Engineer: The target is a YkgJ family cysteine cluster protein from Eubacteriales: MLSKLLSHETCAKCRVCCGFVDDDKWEIPIFAGTDERAAAESIAPVRDIPGTESCVFDMKFNGGEIIMCPAAGEHGCTLGEKRPFDCHIWPFRVNSLEGMLVITLSPVCPSVISRPLSEILDFVNSDGFAQRLFDHAEEFPETIKPYETGYPILAIRKKAAL

The starting minibinder is: QDAEEEFQRELMELFEEAYEILKEFAKETGSFRKAYKLYRKETRSADFRRRFREIVDDYLARQ

The predicted pose of the binder on its target:
Amino acid sequence: MLSKLLSHETCAKCRVCCGFVDDDKWEIPIFAGTDERAAAESIAPVRDIPGTESCVFDMKFNGGEIIMCPAAGEHGCTLGEKRPFDCHIWPFRVNSLEGMLVITLSPVCPSVISRPLSEILDFVNSDGFAQRLFDHAEEFPETIKPYETGYPILAIRKKAAL
Amino acid sequence: QDAEEEFQRELMELFEEAYEILKEFAKETGSFRKAYKLYRKETRSADFRRRFREIVDDYLARQ
Repeated sequence: MLSKLLSHETCAKCRVCCGFVDDDKWEIPIFAGTDERAAAESIAPVRDIPGTESCVFDMKFNGGEIIMCPAAGEHGCTLGEKRPFDCHIWPFRVNSLEGMLVITLSPVCPSVISRPLSEILDFVNSDGFAQRLFDHAEEFPETIKPYETGYPILAIRKKAAL
Repeated sequence: QDAEEEFQRELMELFEEAYEILKEFAKETGSFRKAYKLYRKETRSADFRRRFREIVDDYLARQ
């Protein structure tokens, strides 16, 4: 899905999306539903998202050090195709903003930031990519995070009237 | 549709400014983590927040 935009080789060497500090803990990928949960549990301890079947890796932040995702390997994510939807669509996320759903760009991805923002906008709004992200977020609302000012907004879905 | 197109255009204008600053920070520091911290300082500024809020509020007022 992202191969037109991101090289697998570059991502494997970069691994920026796999390292987190306290400031990034809200970007930790969510394993949505039972199948993704099972994949996470095969790797490392998980922490439940209350009221759902979803989880995250139970990562212990210590106030400054980069904590690597347990699935991060020398040659890329060790989950491969079993990685969660959140990781398939990174550096994009679905956020909530004033009753709208928005697709945002994490500005820390070096491979994406090397491209013009207009090119990234076109990618997000082509080939049904935005539709798939919004549909997944509506199926798994626990994956929707509050919008953080400063993240470029590339697509918008208004809530349906009912 | 015209309101949504205008909203998206105004957002892109704002974010393209910030996005270019992030690229400059990344080149200057050689570190995306350091560049990201400088970027967050810029996008959390009162000026940036005010410009962003005006765009969002204008769109919501037209709904």

Analyst: All structures and binding effects here come from computation, not measurement.

Engineer: The first trial puts A18E and F32Y into the binder. Ala18 in helix 1 has no steady target contact, while Phe32 in helix 2 rests on target Pro110 and Ile113. What happens to binding?

Analyst: Predicted binding drops sharply, and the binder cannot be placed reliably. A charge at position 18 may disturb helix packing, but the two mutations' effects can't be separated.

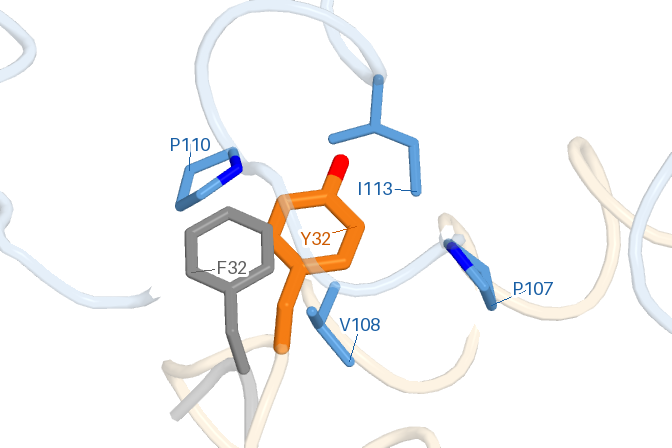
F32Y, overlaid on the earlier pose near target Pro107, Pro110 and Ile113, with the old side chain gray, the new orange and target residues blue. Here and below, any dashes link polar atoms that lie close in one sampled model; the discussion ignores those that don't recur across predictions.

Engineer: Binder Lys23 touches target Ile113 and hydrogen-bonds to the Arg115 backbone. Binder Phe52, in helix 3, meets target Tyr147, Thr149 and Ile153. True or false: K23Y with F52E weakens predicted binding.

Analyst: True, it is predicted to weaken. Tyr23 touches target Ser114 instead. Glu52 hydrogen-bonds to target Tyr147 and Thr149 but leaves Ile153, so the polar bonds may not repay the lost nonpolar contact.

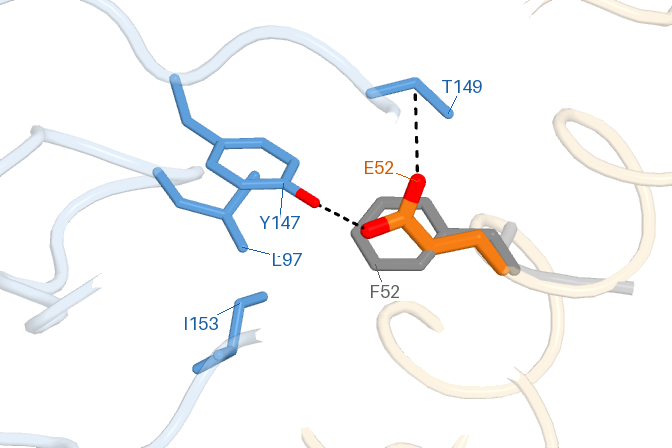
F52E beside target Tyr147, Thr149 and Ile153.

Engineer: Binder Gln8 hydrogen-bonds to the backbone of target Ile153, and binder Arg44 forms a salt bridge with target Glu148. By your best estimate, do Q8M and R44D strengthen, weaken or preserve binding?

Analyst: They strengthen it, by this estimate, making this the best design so far. Met8 lies against target Leu154, Asp44 has no steady partner, and binder Arg40 gains target Tyr151. Added hydrophobic contact may explain it, though neither mutation is tested alone.

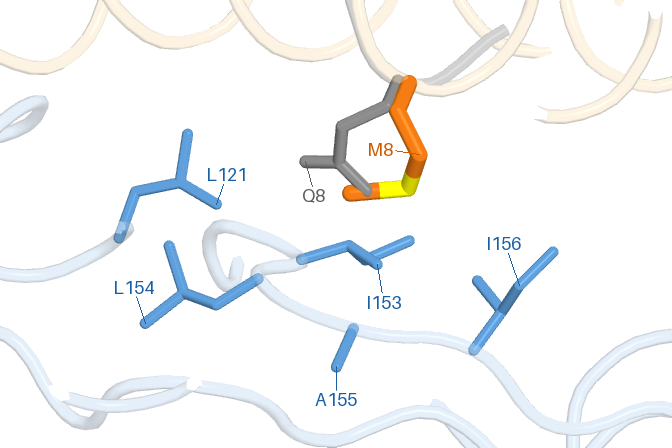
Q8M beside target Ile153, Leu154 and Ile156.

Engineer: Suppose I add L22E and L60Y to that design. Leu22 sits against target Pro107 and Ile113, and Leu60 against target Glu98. How does binding respond?

Analyst: It falls steeply in the prediction, with no dependable arrangement of the complex. Burying a carboxylate against proline and isoleucine is plausibly costly, though the tyrosine may contribute.

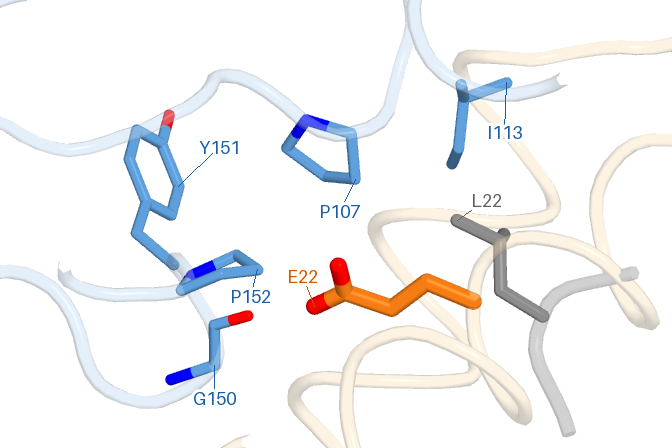
L22E near target Pro107, Ile113 and Pro152.

Engineer: Next, L22I alters that same leucine, and A18E the alanine with no steady contact. True or false: predicted binding weakens.

Analyst: True, the modelled binding is weaker. Neither new residue holds a target contact, and binder Tyr36 and Tyr39 lose their hydrogen bonds to the target. Isoleucine's branch near the backbone may fit poorly, or the glutamate may unsettle the helices.

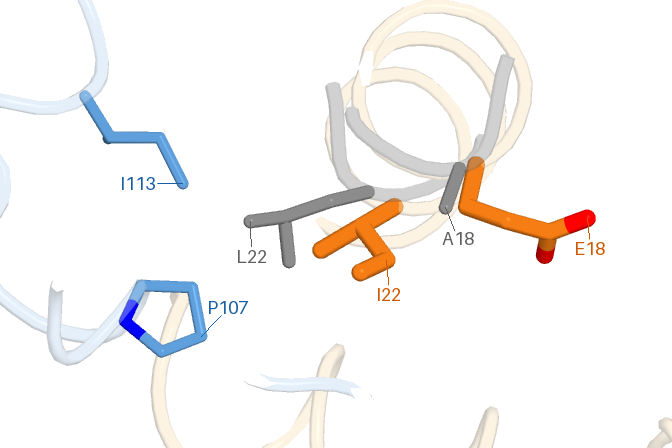
L22I and A18E with target Pro107 and Ile113.

Engineer: In binder helix 2, Lys37 has no steady partner, while Arg40 pairs with target Glu148, bonds to the Thr149 backbone and touches Tyr151. What is your estimate for K37R with R40K?

Analyst: Binding is preserved, by this estimate, and the pair is not kept. Arg37 stays unengaged, and Lys40 retains both polar links but loses target Tyr151. Conserving the charge probably covers most of the job.

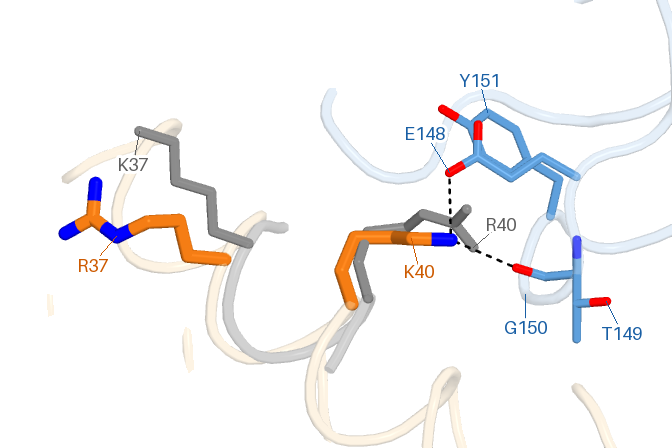
R40K and K37R with target Glu148, Thr149 and Tyr151.

Engineer: In binder helix 1, Glu4 touches target Ile156, and Phe15 spans target Gly150, Tyr151, Pro152 and Ile153. What happens with E4I and F15I?

Analyst: Expected binding decreases greatly, leaving no trustworthy pose. I suspect isoleucine cannot cover that loop as a flat ring does, although E4I is not ruled out.

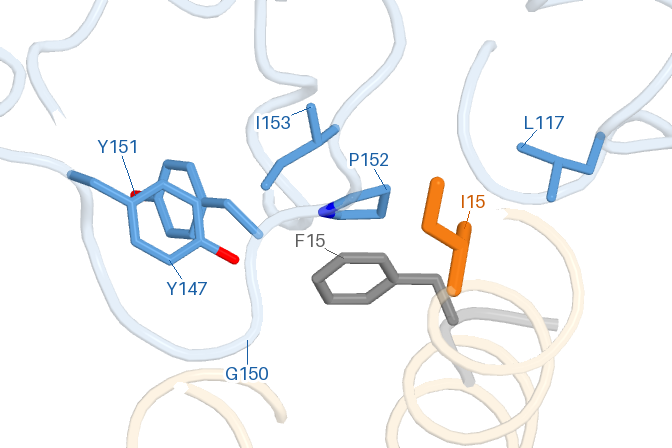
F15I facing target Gly150, Tyr151, Pro152 and Ile153.

Engineer: Binder Arg33 hydrogen-bonds to the backbone of target Gly19, and binder Val56 grazes target Glu98. True or false: R33S with V56R weakens predicted binding.

Analyst: True, and by a lot, with no convincing placement predicted. Serine may be too short for that bond, or arginine may crowd helix 3.

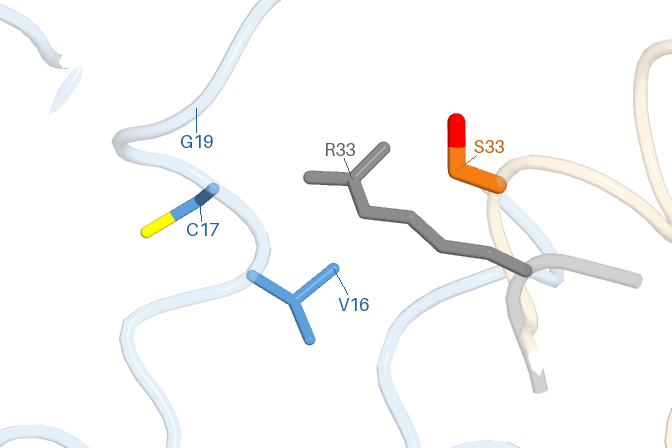
R33S near target Val16, Cys17 and Gly19.

Engineer: Binder Tyr19 bonds to the backbones of target Val112, Ile113 and Arg115 and leans on Ile113 and Leu117. Binder Phe32 still meets target Pro110 and Ile113. Would Y19L with F32Y strengthen, weaken or preserve binding?

Analyst: Strengthen it, by this estimate, so both join the best design so far. Leu19 gives up those bonds and nestles against target Leu117 and Pro152. Tyr32 keeps the ring's contacts and adds a hydrogen bond to the backbone of target Pro107. Either could drive the gain, and A18E now looks the likelier problem in the first trial.

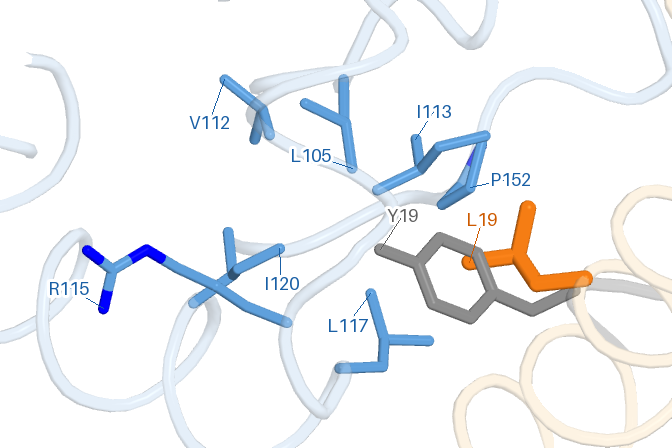
Y19L among target Ile113, Arg115, Leu117 and Pro152.

Engineer: Binder Tyr39 contacts target Pro107 and Gly150, bonding to the latter's backbone. Binder Arg40 engages target Glu148 and Tyr151. What if I introduce Y39F and R40K?

Analyst: Computed binding decreases. Phe39 keeps the packing but loses the hydrogen bond, while Lys40 keeps the salt bridge and bonds to the backbone of target Thr149. Since R40K was tolerated earlier, the missing hydroxyl is the likelier cause.

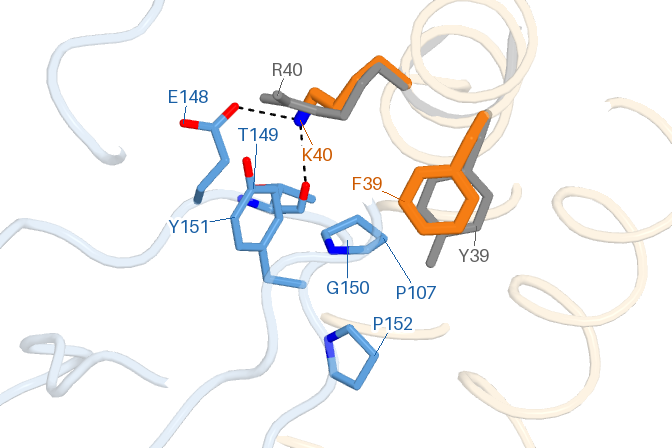
R40K and Y39F with target Pro107, Glu148 and Gly150.

Engineer: Binder Glu4 rests on target Ile156, and binder Leu22 on target Ile113. True or false: E4A with L22M weakens predicted binding.

Analyst: False; the prediction hardly moves, and neither is carried forward. Ala4 loses its contact, which seems dispensable. Met22 still reaches target Ile113, suggesting a flexible nonpolar chain can stand in for leucine.

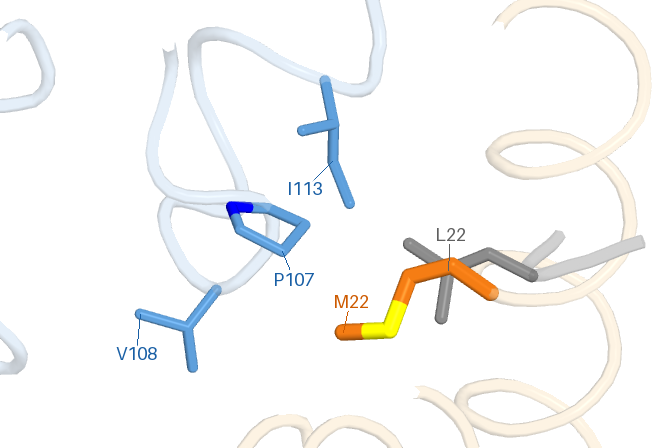
L22M near target Pro107, Val108 and Ile113.

Engineer: Binder Leu19 contacts target Leu117 and Pro152, while binder Val56 only brushes target Leu97 and Glu98. Your best estimate for L19I with V56I?

Analyst: Predicted binding is preserved, and the best design so far stands. Ile19 lightly meets target Pro107, Ile113, Leu117 and Pro152, and Ile56 remains marginal. Similar nonpolar bulk probably suffices at both sites.

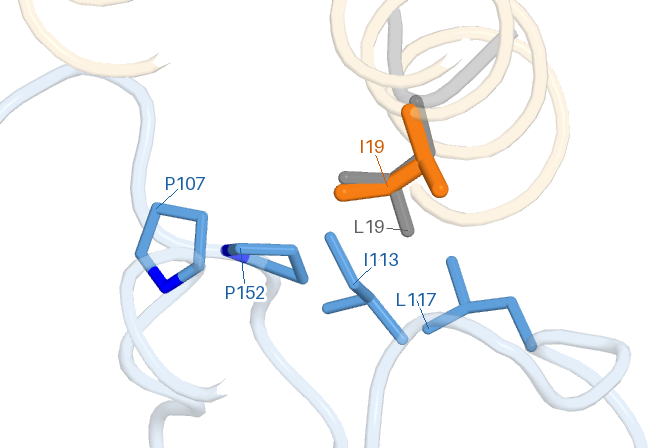
L19I among target Pro107, Ile113, Leu117 and Pro152.

Engineer: Binder Phe15 now covers target Gly150, Tyr151 and Pro152. Binder Tyr32 bonds to target Pro107 and touches Pro110 and Ile113. What do F15M and Y32V do to binding?

Analyst: It decreases in the model. Met15 loses target Tyr151. Val32 touches target Val108 and Pro110, without Ile113 or the hydrogen bond. Both rings may supply reach that their replacements lack.

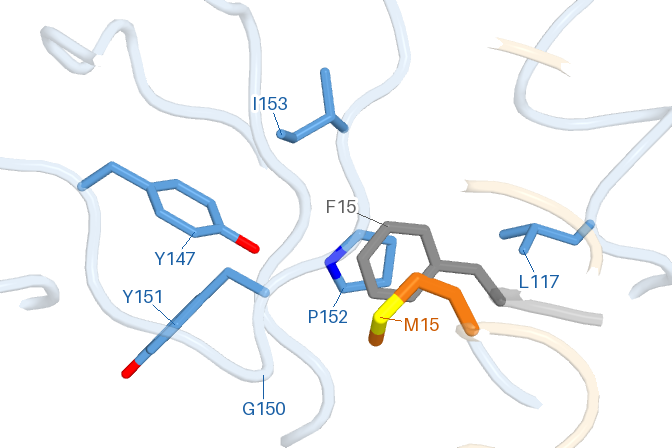
F15M facing target Gly150, Tyr151 and Pro152.

Engineer: F15H replaces the same loop-covering phenylalanine, and R49E changes a helix 3 arginine that skims target Thr149. True or false: predicted binding weakens.

Analyst: True, it is computed to be weaker. His15 keeps target Tyr151 and Pro152 but loses Gly150, while Glu49 stays peripheral. A smaller, more polar ring may suit this loop less, though the charge reversal could also matter.

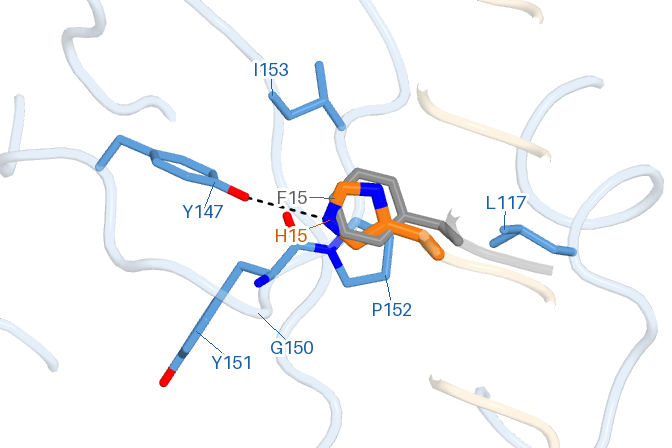
F15H facing target Gly150, Tyr151 and Pro152.

Engineer: Binder Leu11 lies on target Ile153, and binder Leu60 on target Glu98. Do you expect L11W with L60R to strengthen, weaken or preserve binding?

Analyst: Weaken it greatly, by this estimate. Yet Trp11 still touches target Ile153, and Arg60 adds a salt bridge and a backbone hydrogen bond with target Glu98. The contacts don't explain the drop; tryptophan's bulk is one possibility.

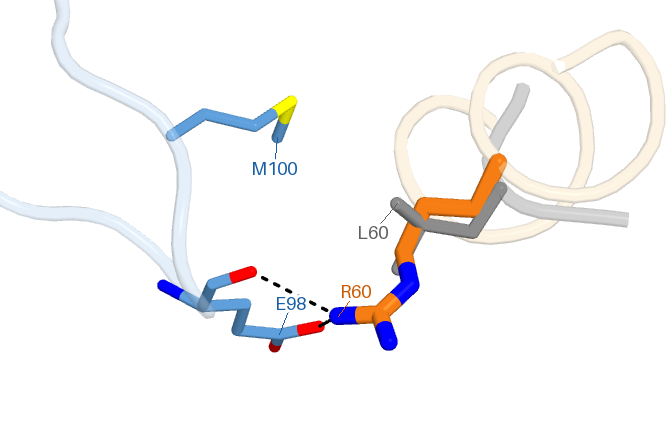
L60R beside target Glu98 and Met100.

Engineer: Suppose I introduce Q1E at the binder's unengaged tip, and F15V where the ring covers target Gly150 through Pro152. What happens?

Analyst: Predicted binding decreases sharply, and the binder shifts. Glu1 stays free, Val15 meets target Pro152 and Ile153, and helix 1 loses contacts with target Leu117, Leu154 and Ile156. The phenylalanine may help seat that whole helix.

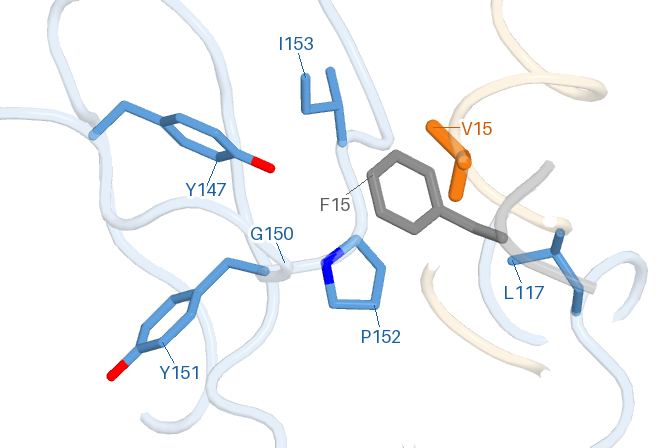
F15V near target Gly150, Tyr151, Pro152 and Ile153.

Engineer: Binder Tyr36 touches target Pro107 and Val108 and hydrogen-bonds to Tyr151. Binder Phe52 meets target Tyr147 and Ile153. True or false: Y36L with F52M weakens predicted binding.

Analyst: False; it comes out about level in the model, and the pair is not adopted. Leu36 keeps the packing without the bond, and Met52 retains target Tyr147. Nonpolar contact may be enough here, perhaps helped by binder Thr43 and Val56 gaining contacts.

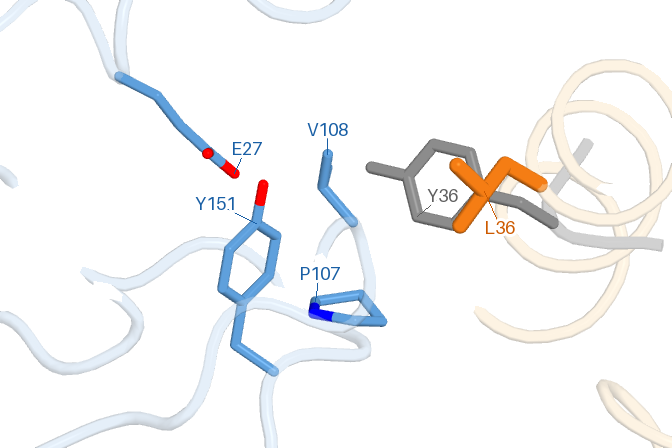
Y36L beside target Pro107, Val108 and Tyr151.

Engineer: Binder Leu19 sits against target Leu117 and Pro152, and binder Arg53 forms a salt bridge with target Glu98. What is your estimate for L19G with R53D?

Analyst: Much weaker binding, by this estimate. Neither replacement keeps a steady contact. Glycine removes the side chain and may loosen the helix, while aspartate may repel the target's glutamate.

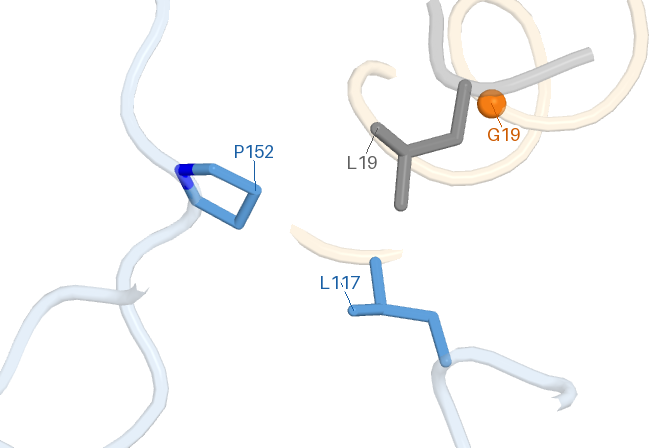
L19G beside target Leu117 and Pro152.

Engineer: In binder helix 3, Arg49 hardly reaches target Thr149, and Tyr59 lies across target Met100 and Ile156. What happens with R49Y and Y59D?

Analyst: Modelled binding falls a long way. Tyr49 engages target Leu97, Tyr147 and Thr149, hydrogen-bonding to the last, and Asp59 pairs with target Lys158. These gains may not offset losing the ring over the target's strands, along with the contacts of binder Glu4, Leu11 and Glu16.

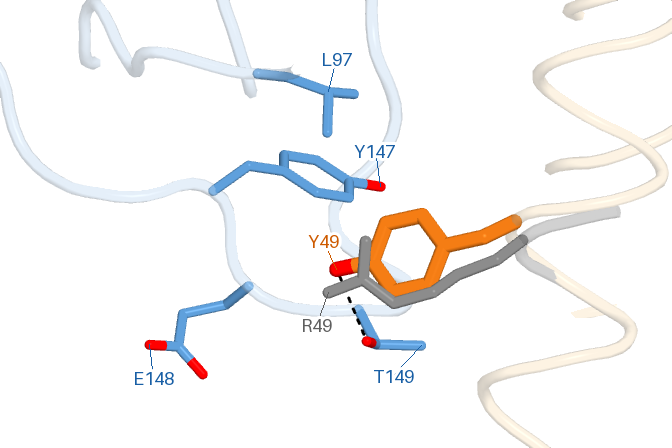
R49Y near target Leu97, Tyr147 and Thr149, with the old binder overlaid on the new pose.

Engineer: Which design is best overall?

Analyst: The one carrying Q8M, Y19L, F32Y and R44D. It is predicted to bind far better than the start, with a confidently modelled interface: QDAEEEFMRELMELFEEALEILKEFAKETGSYRKAYKLYRKETDSADFRRRFREIVDDYLARQ

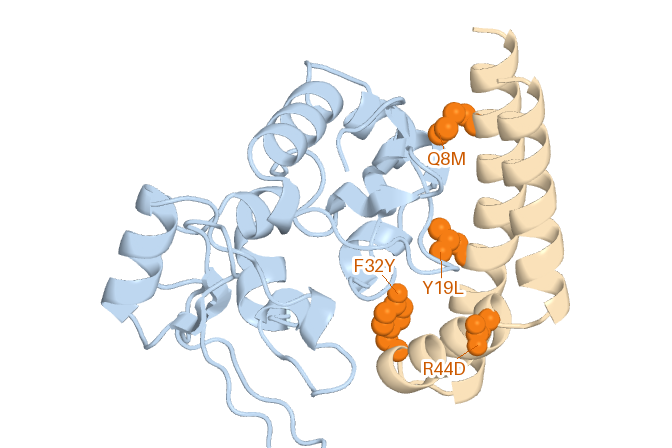
The final complex, with the target pale blue, the binder pale orange and side chains that differ from the start as orange spheres.

Engineer: What does this target want from a binder?

Analyst: The predictions favor a nonpolar face with a few well-placed hydrogen bonds, though paired mutations make each position's role an inference. On binder helix 1, they favor Phe15 over the target's Gly150 to Pro152 loop, since every variant replacing it fares worse. Around it go Met8, Leu11, leucine or isoleucine at 19, and leucine or methionine at 22.

On binder helix 2, they favor Tyr32 and Tyr39, whose hydroxyls reach the target's backbone, while position 36 accepts leucine and 40 accepts lysine. On helix 3, they favor phenylalanine or methionine at 52, Arg53 facing target Glu98, and Tyr59 covering target Met100 and Ile156.

They disfavor acidic residues at binder positions 18, 22, 52, 53 and 59, glycine at 19, and possibly tryptophan at 11, serine at 33 or arginine at 56. New salt bridges alone do not ensure better predicted binding.